# Reshaping a nanobody's interface with mouse Ttpal

The starting design is a 121-residue nanobody with no reliably predicted position on its target, mouse alpha-tocopherol transfer protein-like (Ttpal). All structures and binding changes here are computed, not measured at the bench.

Target sequence: MSEESDSLRTSPSVASLSENELPLPPPDPPGYVCSLTEDLVTKAREELQEKPEWRLRDVQALRDMVRKEYPYLSTSLDDAFLLRFLRARKFDYDRALQLLVNYHGCRRSWPEVFSNLRPSALKDVLNSGFLTVLPHTDPRGCHVLCIRPDRWIPSNYPITENIRAVYLTLEKLIQSEETQVNGIVILADYKGVSLSKASHFGPFIAKKVIGILQDGFPIRIKAVHIVNEPRIFKGIFAIIKPFLKEKIANRFFLHGSDLNSLHTNLPRNILPKEYGGTAGELDTASWNAVLLASEEDFVKEFCQPMPACDNLLGQPLLPEGLISDAQCDDSMRAMKSQLYSCY

Starting nanobody: QVQLQESGGGLVQPGGSLRLSCAASGFTFSSYEMSWVRQAPGEGREWVSSISSSGSTIYYADSVKGRFTIARDNVKNTLYLLMDSLKSDDTAVYYCARGYDEQDYYGMDVWGQGTQVTVSS

Here is the predicted structure of the unmutated complex.
Amino acid sequence: MSEESDSLRTSPSVASLSENELPLPPPDPPGYVCSLTEDLVTKAREELQEKPEWRLRDVQALRDMVRKEYPYLSTSLDDAFLLRFLRARKFDYDRALQLLVNYHGCRRSWPEVFSNLRPSALKDVLNSGFLTVLPHTDPRGCHVLCIRPDRWIPSNYPITENIRAVYLTLEKLIQSEETQVNGIVILADYKGVSLSKASHFGPFIAKKVIGILQDGFPIRIKAVHIVNEPRIFKGIFAIIKPFLKEKIANRFFLHGSDLNSLHTNLPRNILPKEYGGTAGELDTASWNAVLLASEEDFVKEFCQPMPACDNLLGQPLLPEGLISDAQCDDSMRAMKSQLYSCY
Amino acid sequence: QVQLQESGGGLVQPGGSLRLSCAASGFTFSSYEMSWVRQAPGEGREWVSSISSSGSTIYYADSVKGRFTIARDNVKNTLYLLMDSLKSDDTAVYYCARGYDEQDYYGMDVWGQGTQVTVSS
Repeated sequence: MSEESDSLRTSPSVASLSENELPLPPPDPPGYVCSLTEDLVTKAREELQEKPEWRLRDVQALRDMVRKEYPYLSTSLDDAFLLRFLRARKFDYDRALQLLVNYHGCRRSWPEVFSNLRPSALKDVLNSGFLTVLPHTDPRGCHVLCIRPDRWIPSNYPITENIRAVYLTLEKLIQSEETQVNGIVILADYKGVSLSKASHFGPFIAKKVIGILQDGFPIRIKAVHIVNEPRIFKGIFAIIKPFLKEKIANRFFLHGSDLNSLHTNLPRNILPKEYGGTAGELDTASWNAVLLASEEDFVKEFCQPMPACDNLLGQPLLPEGLISDAQCDDSMRAMKSQLYSCY
Repeated sequence: QVQLQESGGGLVQPGGSLRLSCAASGFTFSSYEMSWVRQAPGEGREWVSSISSSGSTIYYADSVKGRFTIARDNVKNTLYLLMDSLKSDDTAVYYCARGYDEQDYYGMDVWGQGTQVTVSS
């Protein structure tokens, strides 16, 4: 089941692509138009404290806080964009603001990962099969992001390309309001991971990646399922565990080679044969096609040059604690709509 | 102590119906998502259905949609699975399971002992 699809619920809804009941309207006003089904609105109210009658008021409150507390921050202030951060923090304004600030800070502080972030720049990773999104959602409507470190050959490309592909995928996934409400699930297959490969993911890289996922990206990760982990995995996990918040650490499920354990959490009918499922062979080409079809959107949104300064208000951008290099003047706020080209 | 006890299984002909119950004790039942999971002979466990703590959000596996109905009674601390139009493929041990964290967490941490459902012609 997906939940998605939700599935069970009759699907004249927008989320199920019954688009013939939604003739394309004229260009929207700049405001937000909700695409959640009634079931997802109920879920968002119950799980995220999202009240449709107050949603735009809450977005306006966050916008006002950004303008007041971070006037030099280059960010979109669109309703739909800000709403992602409110949802990721259950409509806690202070925590949503901090997440928004961290989101931009992470992207500016790690250009090796975030510069020129577009599908066509990542064809080596995409063709390796290192990651994919499974074609079916889990029973609660979560997309399943499947990661396979065994597919990565370090001499072909550096580990930062894998990290870039993860964040490219997350950016695509959070565009969906359904995903903003439901979250995602990660299935990580550690089969064949050697000490040589593991050494590339040392404490410095681990701290950055985990910090961004927890505190710098507006996505809800509901579970991380680890399968086929080798004996060295305890060492790998010991490196990342100090950077995990307790709540997130409790979402790691180690199944070893016990696929029955996995199947109580991810049903066989959404899993490929490689993980004991009935959904056919693992398919990486379909997700690659989805990403590549979005190329122009990624270039427009994420491949424009950023202003030289971004966060001047003394907040650490991430666990690195670095803010001091940014320079801004009062005119930098007006530059938020300017984007540099990624050529 | 936290316990889940299933009942209501049995032998039924194809096309028949059964109602499973799960009595919960030792915890605040109304605060938890609840699920049904089944295990056919020689197979792994298969998730069947889940219901949110309030009952307002319900999920079904594709294999049972339209035939099974999950429900809960938070006054009696009881979870139900109403099974209609049963097929031989539905033969399994059915387990009741408690979700780990109802609102922000996916997983199951307490399981019942299971009740056998057999559909044979």

Numbering runs sequentially along each chain, without an antibody scheme. Each mutant is built on, and compared with, the best design so far, called the incumbent.

## Q103D+D104S

The Q103D+D104S mutant should bind the target far more avidly than the starting design. The mutations shift a negative charge one place along CDR3, and the nanobody takes up a defined pose. Its Asp103 forms a salt bridge with target Lys90, while Ser104 grazes target Lys222. The acid is plausibly better placed, though either mutation could be responsible. This mutant becomes the incumbent.

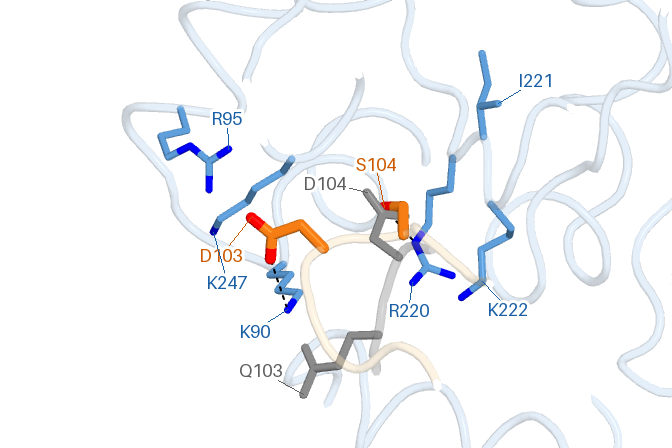
Q103D+D104S near target Lys90 and Lys222, with the old binder laid onto the new pose, old side chains gray, new ones orange and target residues blue. Dashes in these pictures mark polar contacts in a single prediction; the text counts only contacts that most of the models share.

## G99V+D103E

Here G99V+D103E, in CDR3, is examined. Predicted binding is greatly diminished. Binder Gly99 has no stable target contact and Asp103 pairs with target Lys90, but the mutant cannot be placed reliably. Valine may restrict a loop shape that glycine allows, although its effect is not isolated. The incumbent stays.

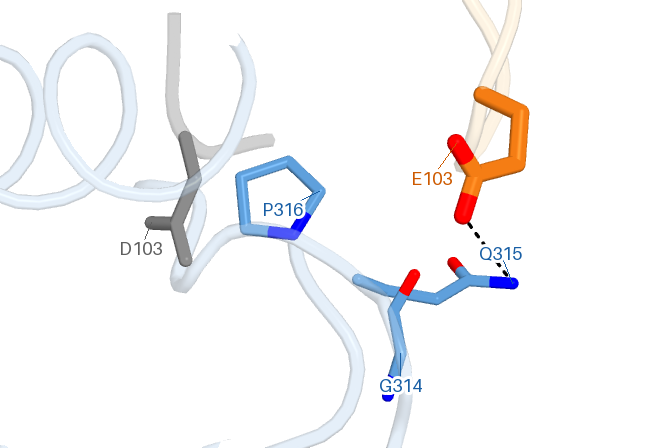
D103E with target Gly314, Gln315 and Pro316, the old binder overlaid on the new pose.

## D103E+S104G

With the incumbent as the baseline, D103E+S104G sharply lowers predicted affinity. The CDR3 contacts with target Lys90 and Lys222 give way to an uncertain pose. Glycine might loosen the loop too much, but there are no dependable contacts to support an explanation. The pair is dropped.

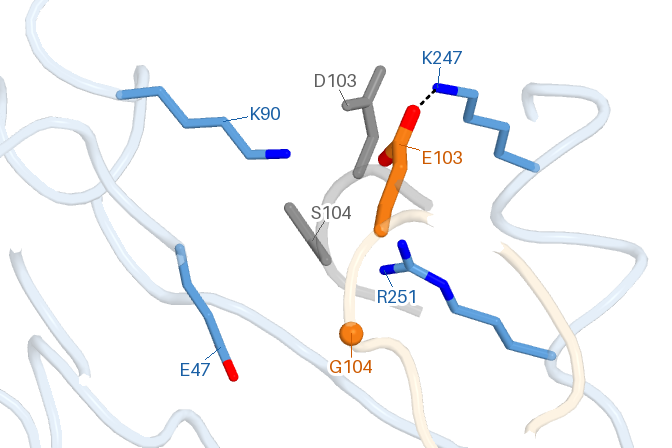
D103E+S104G with target Glu47, Lys90, Lys247 and Arg251, the old binder overlaid on the new pose.

## E33S+D103E

Binding is evaluated for E33S+D103E, which is predicted to help. In CDR1, Ser33 gives up Glu33's salt bridge with target Arg140, and binder Ser50 loses its hydrogen bond to that arginine. In CDR3, where Asp103 reaches only Lys90, the longer Glu103 pairs with target Lys90, Arg220, Lys222 and Lys247. This basic cluster probably offsets the like charge of nearby target Glu47. Binder Tyr105 and Gly107 also gain hydrogen bonds to target Glu47 and Asn265, respectively.

Glu103 appears in the preceding losses too, so its value seems to depend on the accompanying mutation. This mutant becomes the incumbent.

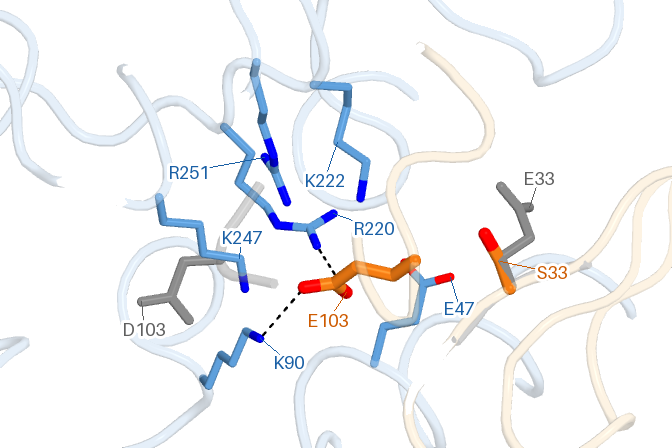
E33S+D103E with target Glu47, Lys90, Arg220, Lys222 and Lys247, the old binder overlaid on the new pose.

## S33E+S35N+S50Y

Predicted affinity after S33E+S35N+S50Y stands far below that of the incumbent. In CDR1, Glu33 finds no lasting partner, while Asn35 adds a hydrogen bond to target Arg140. In CDR2, Tyr50 only brushes that arginine, as serine does. Binder Gly107 loses its backbone hydrogen bond to target Asn265, perhaps because the added bulk shifts CDR3. None is kept.

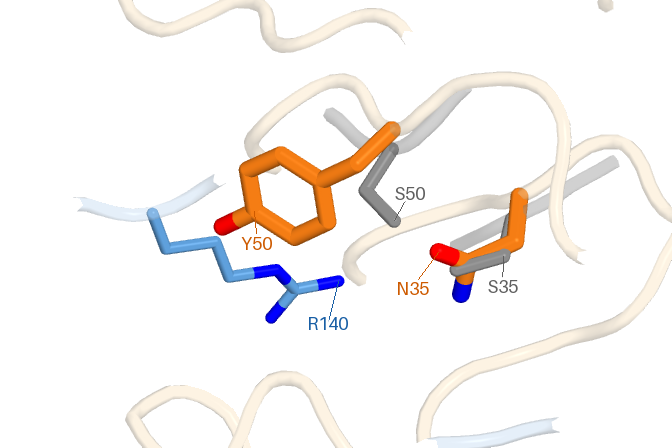
S35N and S50Y beside target Arg140.

## S33E+M108F+V110Y

The S33E+M108F+V110Y mutant should bind slightly less avidly than the incumbent. Binder Glu33 regains its salt bridge with target Arg140. In CDR3, Phe108 rests against target Thr264 as methionine does, and position 110 remains unengaged. Restoring a salt bridge evidently does not guarantee a net gain, and the incumbent stays.

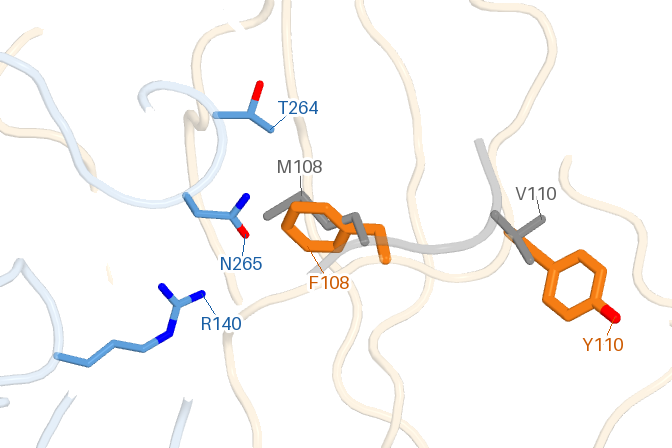
M108F and V110Y with target Arg140, Thr264 and Asn265.

## S56G+T57S

Here S56G+T57S is examined. Modelled binding is essentially unaffected. In the incumbent's CDR2, Ser54, Ser56 and Thr57 hydrogen-bond to target Glu46. Those bonds disappear, while binder Ser57 and Tyr59 bond to target Glu47. Trading one acidic partner for its neighbor appears to be a roughly even exchange. The incumbent is retained.

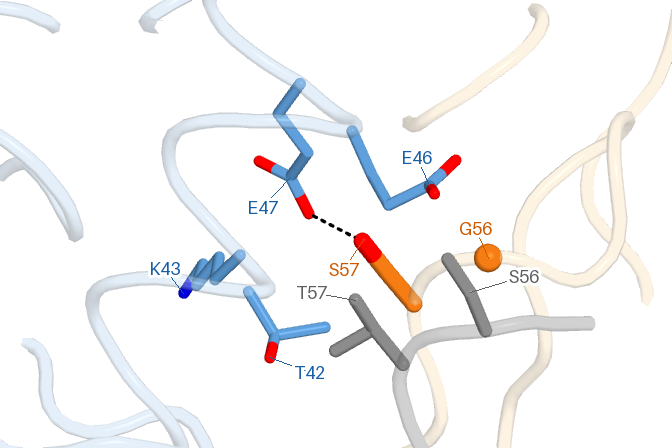
S56G+T57S with target Thr42, Lys43, Glu46 and Glu47.

## S33E+E102S

Relative to the incumbent, S33E+E102S keeps predicted affinity near baseline. In CDR3, Ser102 loses Glu102's salt bridge with target Lys90, and CDR1's Glu33 makes no persistent contact. That bridge may be dispensable because binder Glu103 still engages Lys90, or the regained hydrogen bond from binder Ser50 to target Arg140 may compensate. Neither mutation is carried forward.

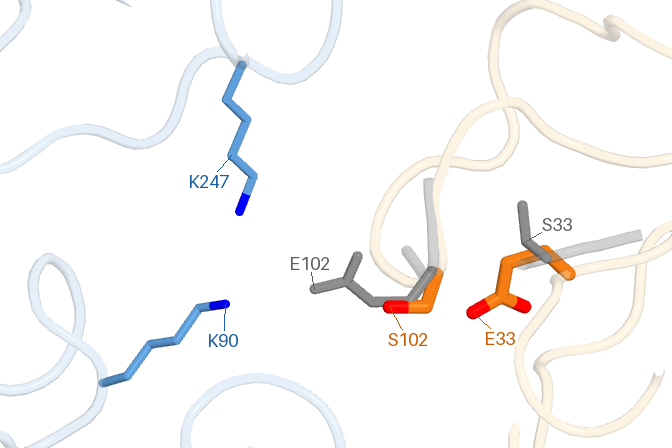
S33E+E102S with target Lys90 and Lys247.

## S53G+S56G+R98K

Binding is evaluated for S53G+S56G+R98K, which is predicted to help greatly. In CDR2, Gly53 gives up a glancing contact with target Glu46, and Gly56 merely skims Thr42 and Glu46 where serine forms a hydrogen bond. Position 98, at the base of CDR3, has no stable target contact before or after.

The new contacts arise elsewhere. Binder Thr57 hydrogen-bonds to target Glu47, framework Arg45 makes a backbone hydrogen bond with target Thr264, and binder Tyr106 settles against target Phe253. The mutations may let the loops seat better, but none can be credited alone. This mutant becomes the incumbent.

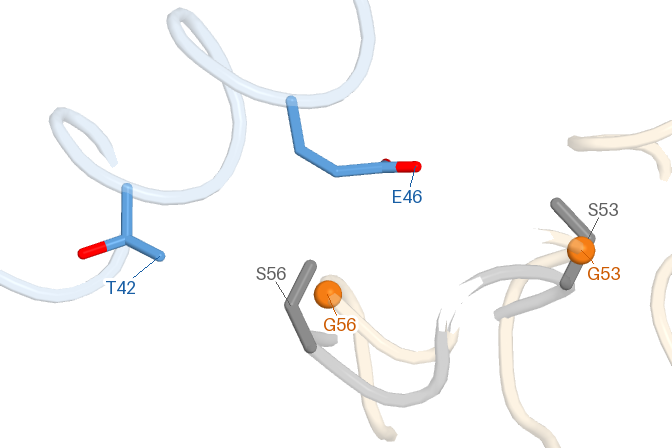
S53G and S56G beside target Thr42 and Glu46.

## S33E+G53S+G56S

Computed affinity after S33E+G53S+G56S stands far below the incumbent's. Binder Glu33 again pairs with target Arg140, and the CDR2 serines add no contacts. Meanwhile, framework Trp47 comes away from Arg140, and binder Thr57 and Tyr105 lose their hydrogen bonds to target Glu47. Binder Lys98 is still present, so it cannot sustain the gain in this setting. The incumbent stays.

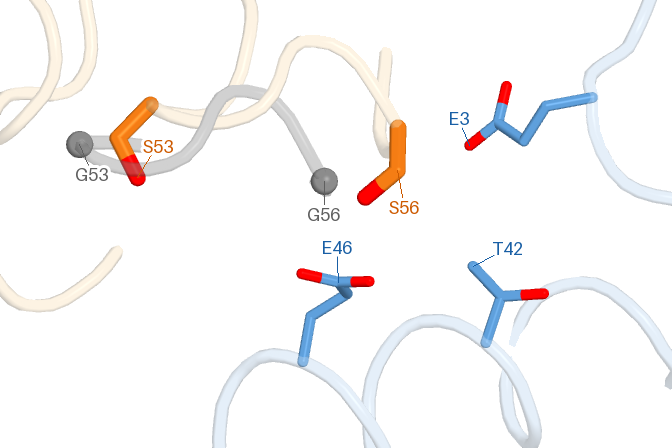
G53S and G56S with target Glu3, Thr42 and Glu46.

## V110Y

The V110Y mutant should bind less avidly than the incumbent. Neither side chain at this CDR3 position holds onto the target, so the effect is probably indirect. Binder Asp101 gains a salt bridge with target Lys247, but Tyr100 and Tyr106 lose their packing against target Phe253 and Asp138, respectively. The larger ring may disturb the loop. Valine is kept.

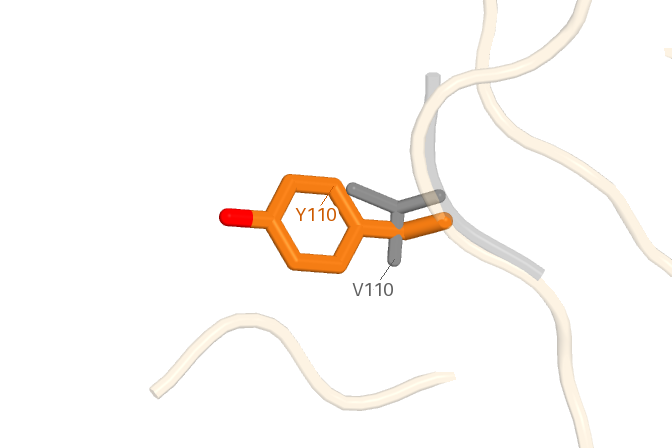
V110Y, with no target residue close enough to draw.

## G107T

Here G107T is examined. Predicted binding is severely diminished. Gly107 in CDR3 makes a backbone hydrogen bond with target Asn265, whereas the threonine mutant has no dependable pose. A branched side chain likely lacks room here or disfavors the required backbone shape. Glycine stays.

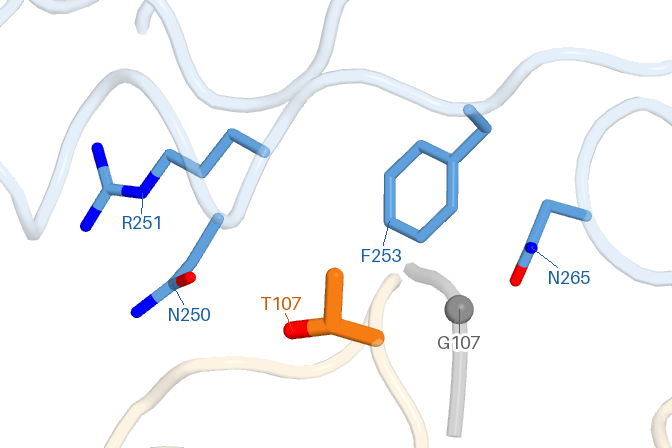
G107T with target Asn250, Arg251, Phe253 and Asn265.

## G53W+E102D

Against the incumbent, G53W+E102D lowers expected affinity. In CDR2, Trp53 lies against target Glu46, which glycine does not reach. In CDR3, the shorter Asp102 pairs with target Lys247 instead of Lys90. Binder Thr57 loses its bond to target Glu47, and Tyr106 leaves target Phe253. These losses may outweigh the added packing, and both mutations are discarded.

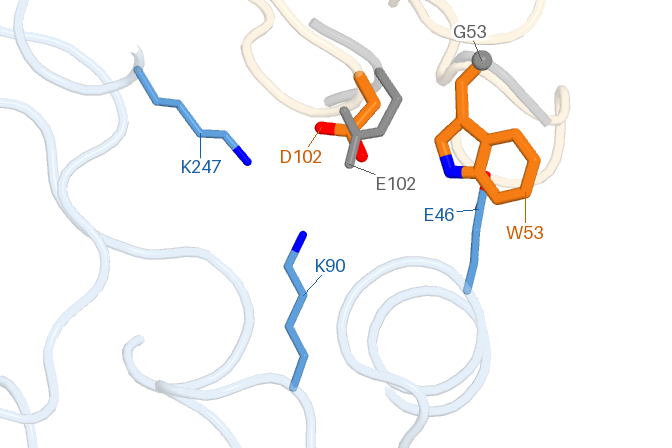
G53W+E102D with target Glu46, Lys90 and Lys247.

## S50V+I58T+V110Y

Binding is evaluated for S50V+I58T+V110Y, which is predicted to hurt. In CDR2, Val50 grazes target Arg140 as serine does, while position 58, like 110 in CDR3, stays unengaged. Framework Trp47 gains packing, but binder Arg45, Ser54 and Thr57 lose hydrogen bonds to target Thr264, Glu46 and Glu47, respectively. V110Y is unfavorable alone, so the other mutations need not be at fault. The incumbent stays.

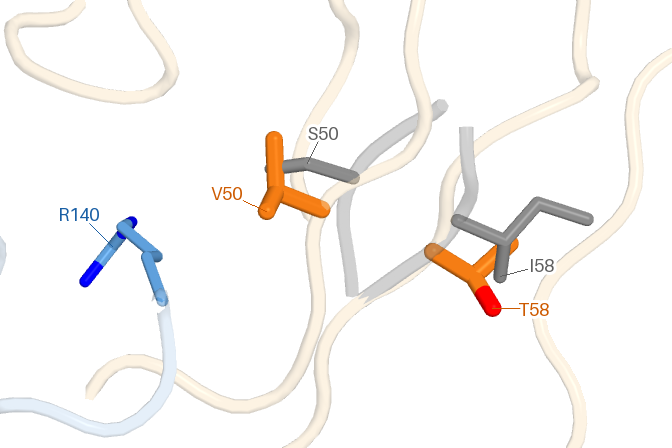
S50V and I58T with target Arg140.

## The resulting design

The best design overall is the incumbent established by S53G+S56G+R98K. Relative to the start it carries E33S+S53G+S56G+R98K+Q103E+D104S, and it is predicted to bind far better, through a confidently modelled interface.

Final nanobody: QVQLQESGGGLVQPGGSLRLSCAASGFTFSSYSMSWVRQAPGEGREWVSSISGSGGTIYYADSVKGRFTIARDNVKNTLYLLMDSLKSDDTAVYYCAKGYDEESYYGMDVWGQGTQVTVSS

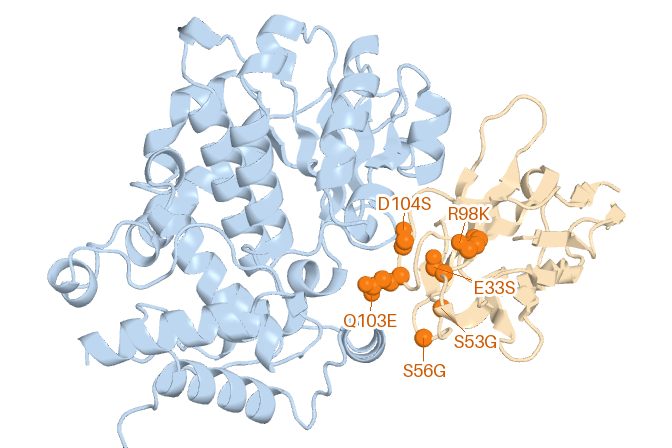
The whole final complex, with the target pale blue, the binder pale orange and side chains that differ from the start as orange spheres.

## What Ttpal wants from a binder

The predictions favor a CDR3 that combines acids with aromatics. Binder Glu103 reaches target Lys90, Arg220 and Lys247, and Asp101 pairs with target Arg251, while the acid at 102 looks less essential. Binder Tyr106 nestles among target residues including Val185, Ala223, His225 and Phe253 and hydrogen-bonds to Asp138. Binder Tyr100 and Tyr105 extend the packing, though none of these tyrosines is tested by mutation.

Around this core, the favored design offers hydroxyl groups at CDR2 positions 54, 57 and 59 to the target helix bearing Lys43, Glu46 and Glu47. Framework Arg45 and Trp47 lean on target Thr264 and Arg140, respectively.

The predictions also favor small residues: clearly glycine at binder position 107 and, in combination with other mutations, serine at 33 and glycines at 53 and 56. They argue against threonine at 107, tyrosine at 110 and, less certainly, valine at 99 or glycine at 104. An extra salt bridge or aromatic contact is not expected to help when it costs existing CDR2 hydrogen bonds and CDR3 packing.